# Fitting an antibody to a helical patch of AdhR

A patch of helical surface that mixes hydrocarbon and aromatic side chains with threonine hydroxyls and a charged glutamate poses a chemical problem: a binder must cover the nonpolar parts without leaving buried polar groups unpaired. Here the patch belongs to the HTH-type transcriptional regulator AdhR from Alphaproteobacteria, and the binder is an antibody Fv. Every structure and binding effect described here is computed, and none is measured.

Target sequence: MRISEAATISGLSADTIRYYEKSGLVPAIKRGPDRLRRFSPENIEWLTLLYWLRKTGMPMKEMRRFAELYRQGASSIPERKAVLLRHEVRLRERRADLDQCSKVLAYKIETYKKIEGDLS

Starting design: VH: QVQLVQSGAEVKKPGASVKVSCKGSGYYFRFFAYHWVRQAPGQRLEWIGEIIPRFGSTKYNQKFKGRVTLTVDISASTAYMELSSLRSEDTAVYYCARGPGPKVRGSGMDIWGQGTLVTVSS VL: DVVMTQSPLSLPVTPGEPASISCRSSQSLVSSDGNSYLNWYLQKPGQSPQLLIYGASNRASGVPDRFSGSGSGTDFTLKISRVEAEDVGVYYCMQSLQTPDTFGQGTKVEIK

The predicted pose of the binder on its target:
């Protein structure tokens, strides 16, 4: 797969994928005889995971640590799992915050509806 | 060649079920979303739902929820739509279509199957 | 559900002339990411739909540059700069921001 397809599938921009490769967040991507990047299915799964971890608030420093563990291969799986479990706790806490935020917004929106009705 | 090939036409009686298959080839099947869209004779296109194999997630048009089930078999590169409790108004051509994977609500459906005519008559 | 309204519903055209199709949504199609989740499809006679435009203005792969999309929010336009005989069929706009995805009524383009 080429970089445009990898971007579409993973959710990352082509520029972000290039940056991630340059920054060591992704293993070096193989190039074909035409010198264009060729993404394996494994590369795409990894990029997709990084997209969601970052989008859901994993700090870049922790993303770099996770990528370092990934490069170590199967021996680092227990540590990689621990990173994901910590992120799962973060997601659970953010979900609770989002639920509370939704209640606050619903109250405020209803207040503004009443004000608009009184102003008419 | 990137394509979606659907199962053949079906004739069903009211109250029956139908299961339409949609086989993808020429690309990595699991990296995309699969939509189902129908078109009754002379009518506009109507979205039924979407399944994303990699994440095991589905979305349904509420009009069909309870009667439609979307599934995939990744090893066979095939998506399925099953519609139960068929009525005469379910007579339509049913299309499967490929969309972008992680952006469930993203870019459009770029590859379409040939369509499957489902006729419901007594 | 987001209602999509197309205009005109029938569009007879002369080859070589421009054509324009309007699509209006009952709600804004702009996501928090700033993108408009509006697509255009062409269904040629006897064929499956094919994607022409995604994200209001991006041509799909293999679509001739005589097709262009514009608009944001609730009002969108598909333009064909010089209509060709192969462009006949029914054109649909579709929103993909809110579930369920919804289509316009279709605009039938035919050669007069």
């Amino acid at each position: 797969m080429r970089i445009s397809e990898a971007a579409t599938i993973s959710g990352l921009s082509a520029d972000t994928i290039r940056y991630y490769e340059k920054s060591g967040l992704v293993p070096a991507i193989k190039r074909g005889p035409d010198r264009l990047r060729r993404f394996s299915p494994e590369n795409i799964e990894w990029l997709t995971l990084l997209y969601w971890l970052r989008k859901t608030g994993m700090p870049m420093k922790e993303m770099r640590r996770f990528a370092e563990l990934y490069r170590q291969g199967a021996s680092s799986i227990p540590e990689r799992k621990a990173v994901l479990l910590r992120h799962e706790v973060r997601l659970r806490e953010r979900r609770a915050d989002l639920d509370q935020c939704s209640k606050v917004l619903a109250y405020k929106i209803e207040t503004y509806k009443k004000i608009e009705g009184d102003l008419s | 060649q990137v394509q979606l090939v659907q199962s053949g036409a079906e004739v069903k009686k009211p109250g029956a079920s139908v299961k339409v298959s949609c086989k993808g080839s020429g690309y990595y099947f699991r990296f995309f979303a699969y939509h189902w869209v129908r078109q009754a004779p002379g009518q506009r296109l109507e979205w039924i739902g979407e399944i994303i194999p990699r994440f095991g997630s589905t979305k349904y048009n509420q009009k069909f929820k309870g009667r439609v089930t979307l599934t995939v078999d990744i090893s066979a590169s095939t998506a399925y739509m099953e519609l139960s409790s068929l009525r005469s108004e379910d007579t339509a051509v049913y299309y499967c279509a490929r969309g972008p994977g992680p952006k469930v609500r993203g870019s459009g459906m770029d590859i379409w199957g040939q369509g499957t005519l489902v006729t419901v008559s007594s | 559900d987001v209602v999509m309204t197309q205009s005109p519903l029938s569009l007879p055209v002369t080859p070589g002339e421009p054509a324009s199709i309007s699509c209006r949504s009952s709600q804004s199609l702009v996501s928090s990411d700033g993108n408009s989740y509006l697509n255009w499809y062409l269904q040629k006679p006897g064929q499956s739909p094919q994607l022409l435009i995604y994200g209001a203005s991006n041509r799909a792969s293999g679509v001739p540059d005589r097709f262009s999309g514009s608009g944001s929010g609730t009002d969108f336009t598909l333009k064909i700069s010089r209509v060709e005989a192969e462009d006949v069929g029914v054109y649909y706009c579709m929103q993909s921001l809110q579930t369920p995805d919804t289509f316009g009524q279709g605009t039938k383009v035919e050669i007069k």

Residues are numbered sequentially along each chain, with no antibody numbering scheme. At the start, VH Y28 and F31 lie against the target around M1 and P41, VH R30 and R54 pair with target E45, VH R54 and F55 meet target T48, and VH K103 rests on target G11. Each step edits the current lead, initially this design, and is compared with it.

## The heavy-chain contacts and their surroundings

Q: VH F31, in CDR-H1, nestles among target M1, I9, P41, I44 and E45, while VH F55, in CDR-H2, covers target T48. What follows from VH F31G with F55D?

A: Predicted binding is far weaker, and the edits are dropped. No reliable bound arrangement emerges. Glycine removes a ring's worth of nonpolar surface, and aspartate brings negative charge to a site containing a glutamate, so either edit could be responsible.

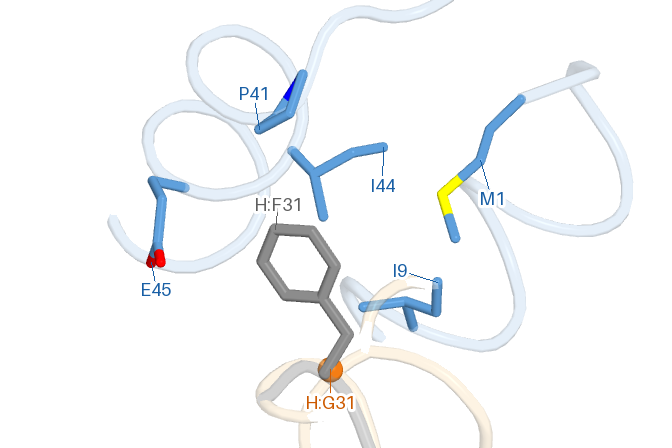
VH F31G is overlaid on the earlier pose beside target M1, I9, P41, I44 and E45, with the old side chain gray, the new residue orange and the target blue. Dashes in these pictures mark polar contacts in a single prediction; a bond that most other predictions lack is treated as absent in the text.

Q: VH R30 forms a salt bridge with target E45, and VH V104, in CDR-H3, has no lasting target contact. How do VH R30K and V104N fare?

A: The pair is predicted to be neutral and is not adopted. VH K30 keeps the salt bridge, suggesting that either positive side chain can serve. VH N104 adds a hydrogen bond to the backbone of target T8, without a net gain for the pair.

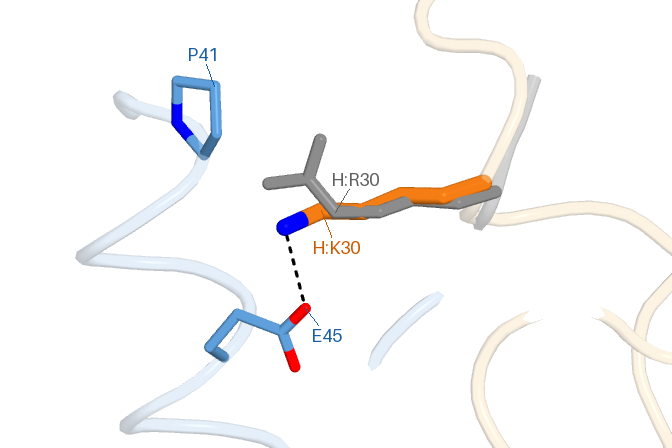
VH R30K is shown with target P41 and E45.

Q: Neither VH S107, in CDR-H3, nor VL V30, in CDR-L1, consistently touches the target. What do VH S107G and VL V30L do?

A: Predicted binding is essentially unchanged, and the starting design remains the current lead. Neither new residue engages the target, which probably explains the indifference.

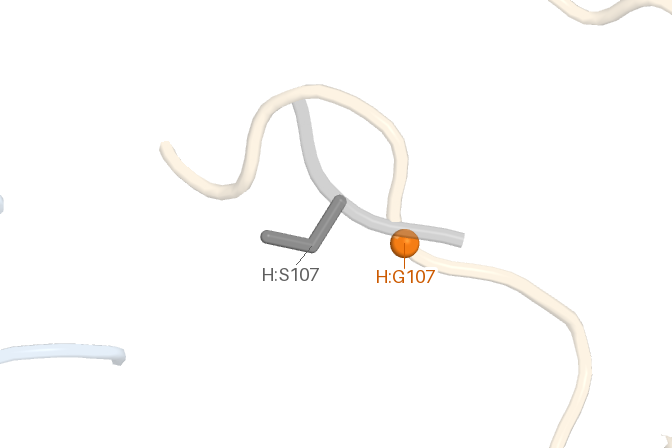
VH S107G is shown, with no target residue near enough to draw.

Q: VH Y28 lies against target M1 and P41, VH F55 against target T48, and VH K103 against target G11. What is the effect of VH Y28N, F55K and K103H?

A: This step is predicted to weaken binding greatly and is discarded. The variant cannot be placed on the target with confidence. Exchanging aromatic rings for polar side chains may cost packing, but the histidine's share cannot be separated out.

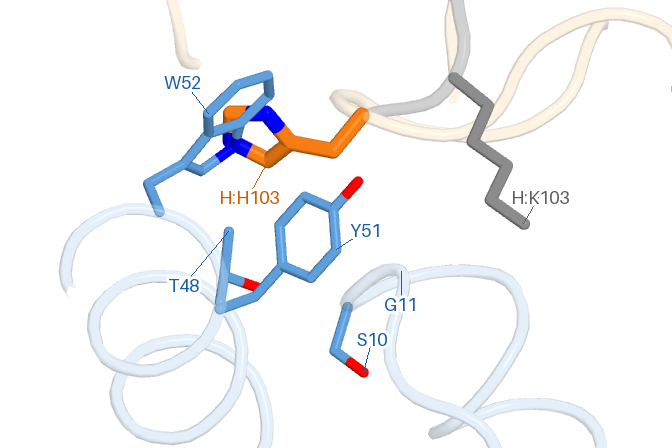
VH K103H is overlaid on the earlier pose near target S10, G11, T48, Y51 and W52.

## CDR-H1 and the surface around target P41

Q: VH Y28 and F31 both touch target M1 and P41, with F31 also reaching target I9, I44 and E45. What happens with VH Y28L and F31L?

A: The variant scores far below the current lead and is set aside. Its binding mode is uncertain. Since leucine is also nonpolar, hydrophobicity alone seems insufficient here, and the size or flatness of at least one ring may matter.

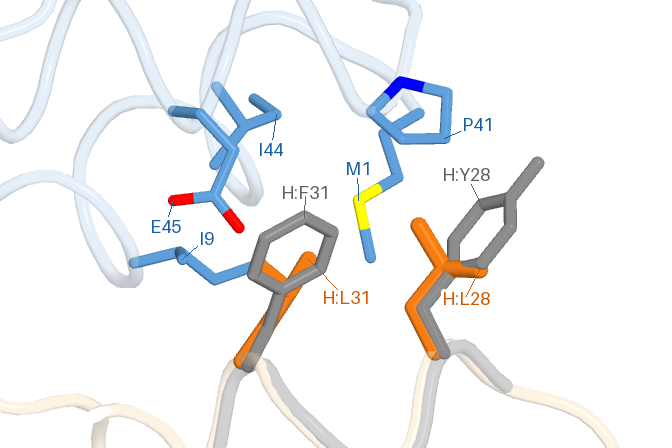
VH F31L and Y28L are overlaid on the earlier pose with target M1, I9, P41, I44 and E45.

Q: VH Y28 covers target M1 and P41, and VH R30 pairs with target E45. How does the design respond to VH Y28A with R30N?

A: The combination is predicted to be strongly deleterious and is not kept. There is no dependable pose to inspect. Alanine offers much less surface than tyrosine, and asparagine cannot form a salt bridge, so both losses are plausible causes.

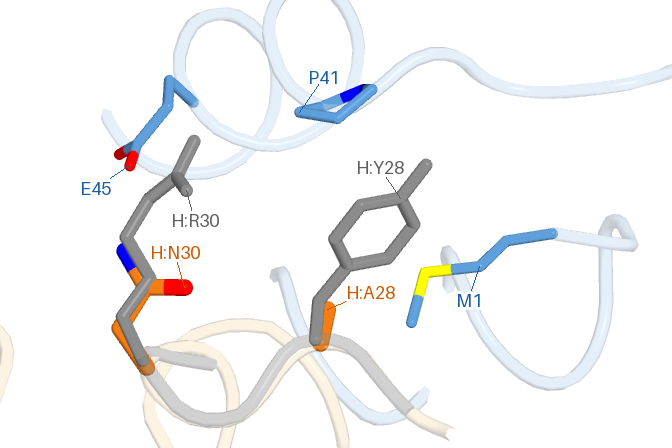
VH Y28A and R30N are overlaid on the earlier pose with target M1, P41 and E45.

Q: VH F31 sits in the patch around target I9 and I44, and VH F55 rests on target T48. What comes of VH F31I with F55W?

A: Predicted binding is much weaker, so the current lead stands. The modelled complex is too uncertain to supply contacts. Branched isoleucine may fit poorly where a flat ring lay, though this step alone cannot distinguish that from an effect of tryptophan.

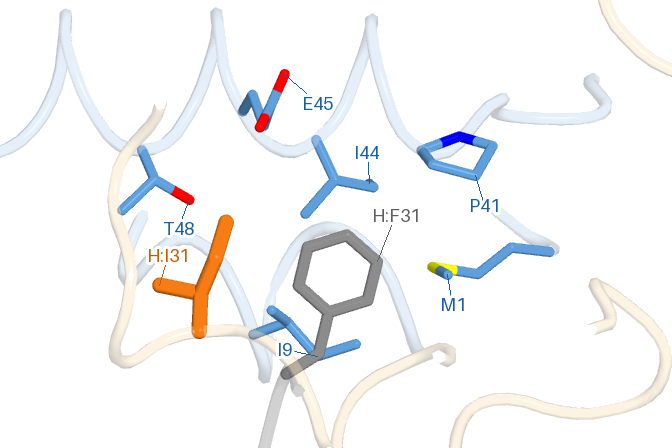
VH F31I is shown with target M1, I9, P41, I44, E45 and T48.

## CDR-H3 and its neighboring loops

Q: VH K103 touches target G11, while VH V104 and S107 make no persistent contact. What results from VH K103P, V104N and S107R?

A: Predicted binding is far stronger, and all three edits enter the current lead. VH P103 keeps the contact with target G11 and also lies against target Y51 and W52. VH N104 hydrogen-bonds to the backbone of target T8, VH R107 also hydrogen-bonds to that threonine, and the unedited VH P100 now settles against it.

Proline's ring suits aromatic surfaces and restricts the backbone, so it may both add packing and organize the loop. No single edit can take the credit, and VH N104 made the same bond earlier in a neutral pair.

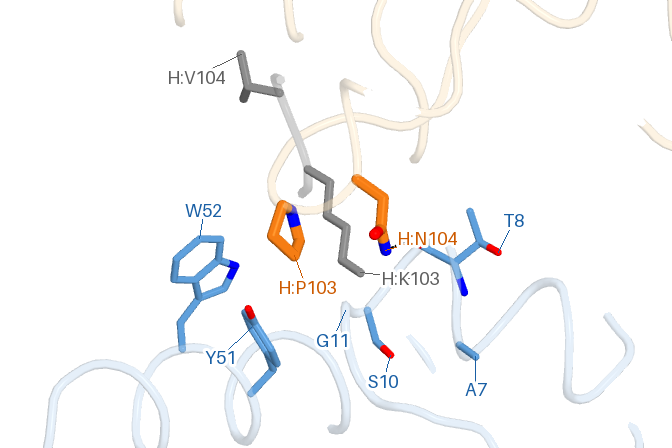
VH K103P and V104N are shown with target A7, T8, S10, G11, Y51 and W52.

Q: VH F31 occupies the patch around target I9 and I44, VH P102 leans on target W52, and VH R107 hydrogen-bonds to target T8. How do VH F31Y, P102T and R107H fare?

A: Together they are predicted to weaken binding sharply, and none is retained. No trustworthy pose is found. Possible costs include a hydroxyl in mostly nonpolar surroundings, a looser loop, and a histidine too short to replace arginine's bond.

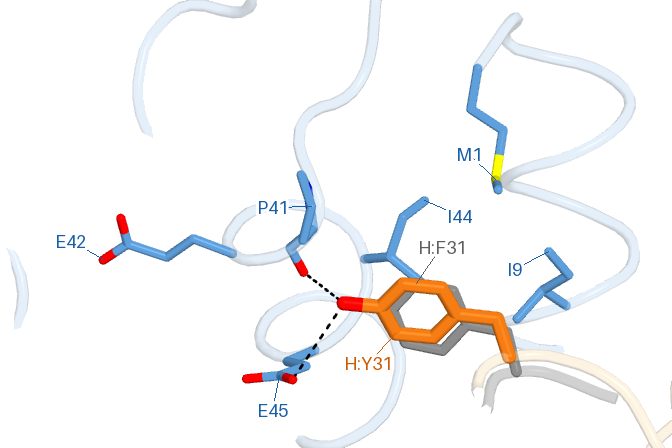
VH F31Y is shown with target M1, I9, P41, E42, I44 and E45.

Q: In the current lead, VH F55 only grazes target W52, and VH R107 bonds to target T8. What do VH F55R and R107F bring?

A: This variant scores far below the current lead and is dropped. VH R55 still just brushes target W52, while VH F107 has no stable contact. The missing hydrogen bond is a likely contributor, although the new charge at VH position 55 may also carry a cost.

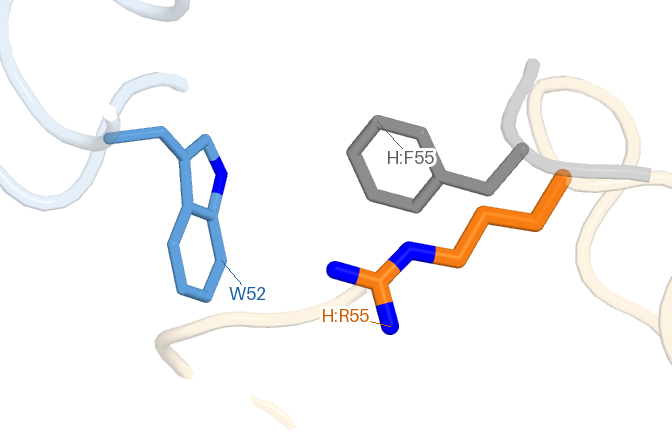
VH F55R is shown beside target W52.

Q: VH P102 contacts target W52, and VH P103 contacts target G11, Y51 and W52. What is the effect of VH P102W with P103I?

A: The step is predicted to be highly deleterious, so both prolines stay. VH W102 lies on target T48 instead, and VH I103 keeps its predecessor's contacts while adding target S10. However, VH P100 and R107 both lose their hold on target T8. One or both prolines probably maintain a loop shape that positions other residues, which larger side chains do not make up for.

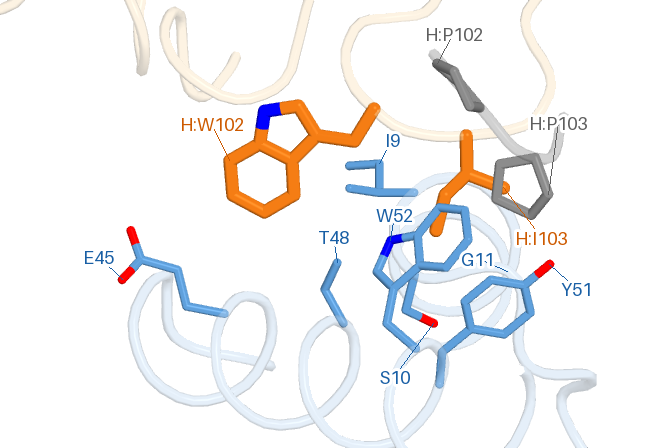
VH P103I and P102W are shown with target I9, S10, G11, E45, T48, Y51 and W52.

Q: VH F31 covers the patch around target I9 and I44, while VH N104 and R107 hydrogen-bond to target T8. What follows from VH F31M, N104D and R107F?

A: Predicted binding is far weaker, and the edits are abandoned. The variant's placement is unresolved. Neither aspartate nor phenylalanine normally donates a side-chain hydrogen bond, which could undo the grip on target T8, and flexible methionine may be a poor substitute for a ring.

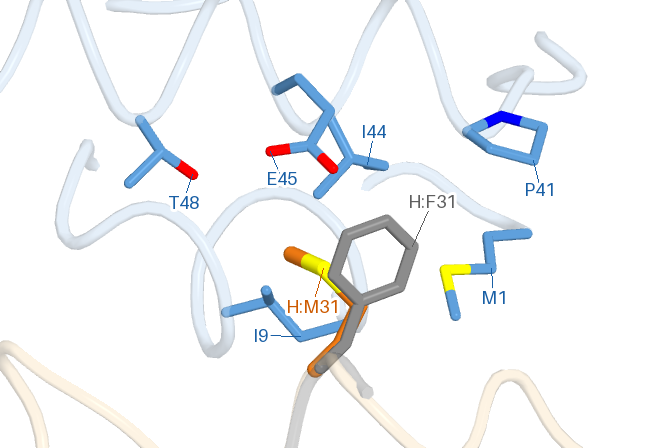
VH F31M is overlaid on the earlier pose with target M1, I9, P41, I44, E45 and T48.

## Around target I9, E45 and T48

Q: VH F55 makes only glancing contact with target W52, and VH G101 has no steady partner. What happens with VH F55W and G101P?

A: The pair is predicted to strengthen binding, and both edits join the current lead. VH W55 rests on target T48, where VH R54 gives up its packing, and VH P101 meets target I9. The larger ring may reach the helix better, while proline may stiffen CDR-H3, but their contributions are not separated. Tryptophan's acceptance here hints that VH F31I drove the earlier loss, though the surrounding design differs.

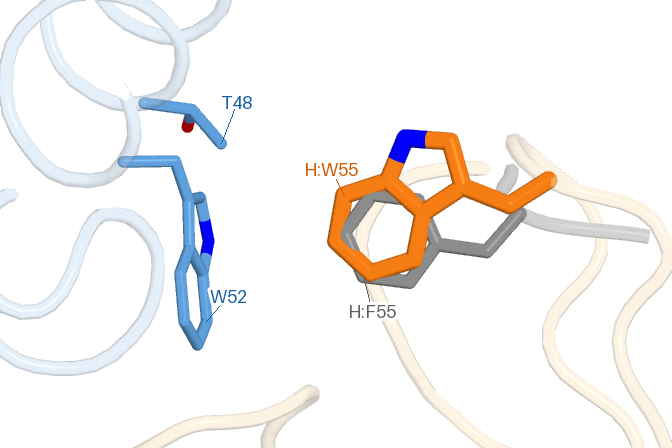
VH F55W is shown with target T48 and W52.

Q: VH R30 pairs with target E45, VH F31 touches target M1, I9, P41, I44 and E45, and VH N104 bonds to the backbone of target T8. How do VH R30Y, F31L and N104T compare?

A: The variant scores below the current lead and is not kept. VH Y30 lies against target P41 and E45 and hydrogen-bonds to the latter. VH L31 retains the old contacts except target E45, VH T104 keeps the backbone bond and presses against target T8, and VH F32 gains target M1. Yet the salt bridges from both VH R30 and R54 are gone, suggesting that neutral contacts do not replace charge pairing at target E45.

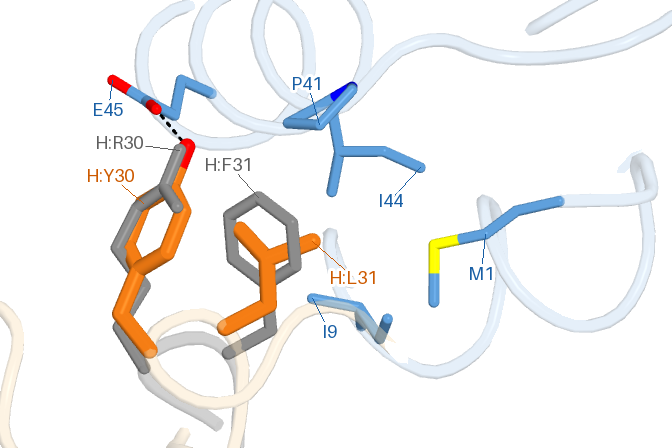
VH F31L and R30Y are shown with target M1, I9, P41, I44 and E45.

Q: VH F31 spans target M1, I9, P41, I44 and E45, and VH F32 also touches target I9. What do VH F31W and F32V do?

A: Predicted binding is much weaker, leaving the current lead in place. VH W31 loses target M1 while keeping the other contacts, and VH V32 makes no lasting contact, although VH R54 regains its packing against target T48. The adjacent phenylalanines appear to cover this surface better than a larger ring beside a smaller side chain.

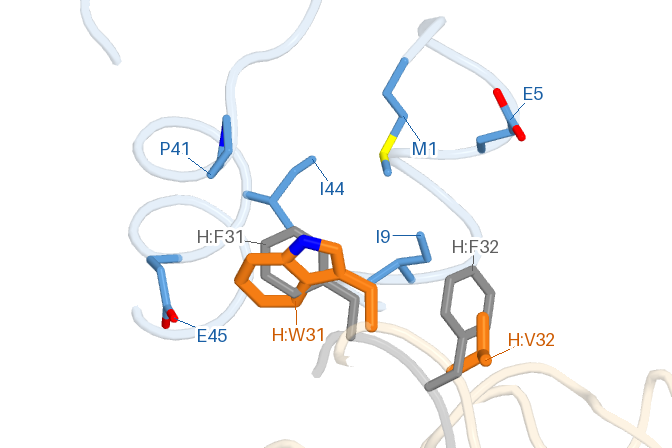
VH F31W and F32V are shown with target M1, E5, I9, P41, I44 and E45.

## The interface as a whole

The best design carries VH F55W, G101P, K103P, V104N and S107R, with VL unchanged. Its predicted binding is far stronger than that of the starting design, and its interface is modelled with confidence.

Final design: VH: QVQLVQSGAEVKKPGASVKVSCKGSGYYFRFFAYHWVRQAPGQRLEWIGEIIPRWGSTKYNQKFKGRVTLTVDISASTAYMELSSLRSEDTAVYYCARGPPPPNRGRGMDIWGQGTLVTVSS VL: DVVMTQSPLSLPVTPGEPASISCRSSQSLVSSDGNSYLNWYLQKPGQSPQLLIYGASNRASGVPDRFSGSGSGTDFTLKISRVEAEDVGVYYCMQSLQTPDTFGQGTKVEIK

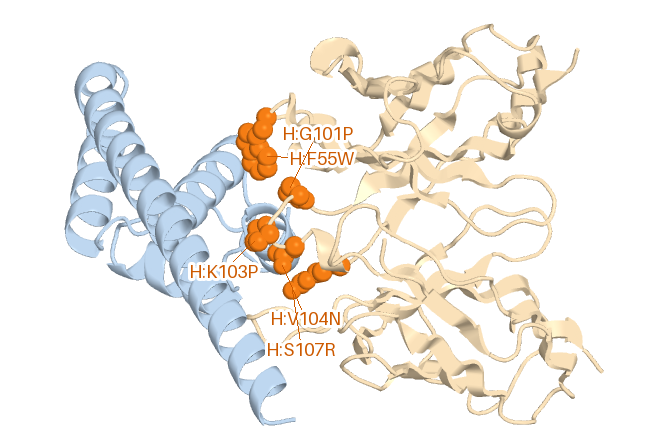
The final complex is shown with the target pale blue, the binder pale orange and the side chains that differ from the start as orange spheres.

The predictions favor an interface carried by VH. In CDR-H1, they favor aromatic Y28, F31 and F32 over the surface formed by target M1, I9, P41 and I44. Target E45 is best served by positive charges at VH positions 30 and 54, with lysine apparently acceptable at 30, and target T48 accommodates VH W55. In CDR-H3, they favor prolines at VH positions 100 to 103 against target T8, I9, G11, Y51 and W52, with VH N104 and R107 supplying hydrogen bonds to target T8.

Because the edits come in combinations, the cautions are inferences. The predictions argue against replacing VH Y28 or F31, even with other hydrophobic residues, removing the charges facing target E45, placing a charge at VH position 55, exchanging VH P102 and P103 for bulkier residues, or giving up the hydrogen bond from VH R107.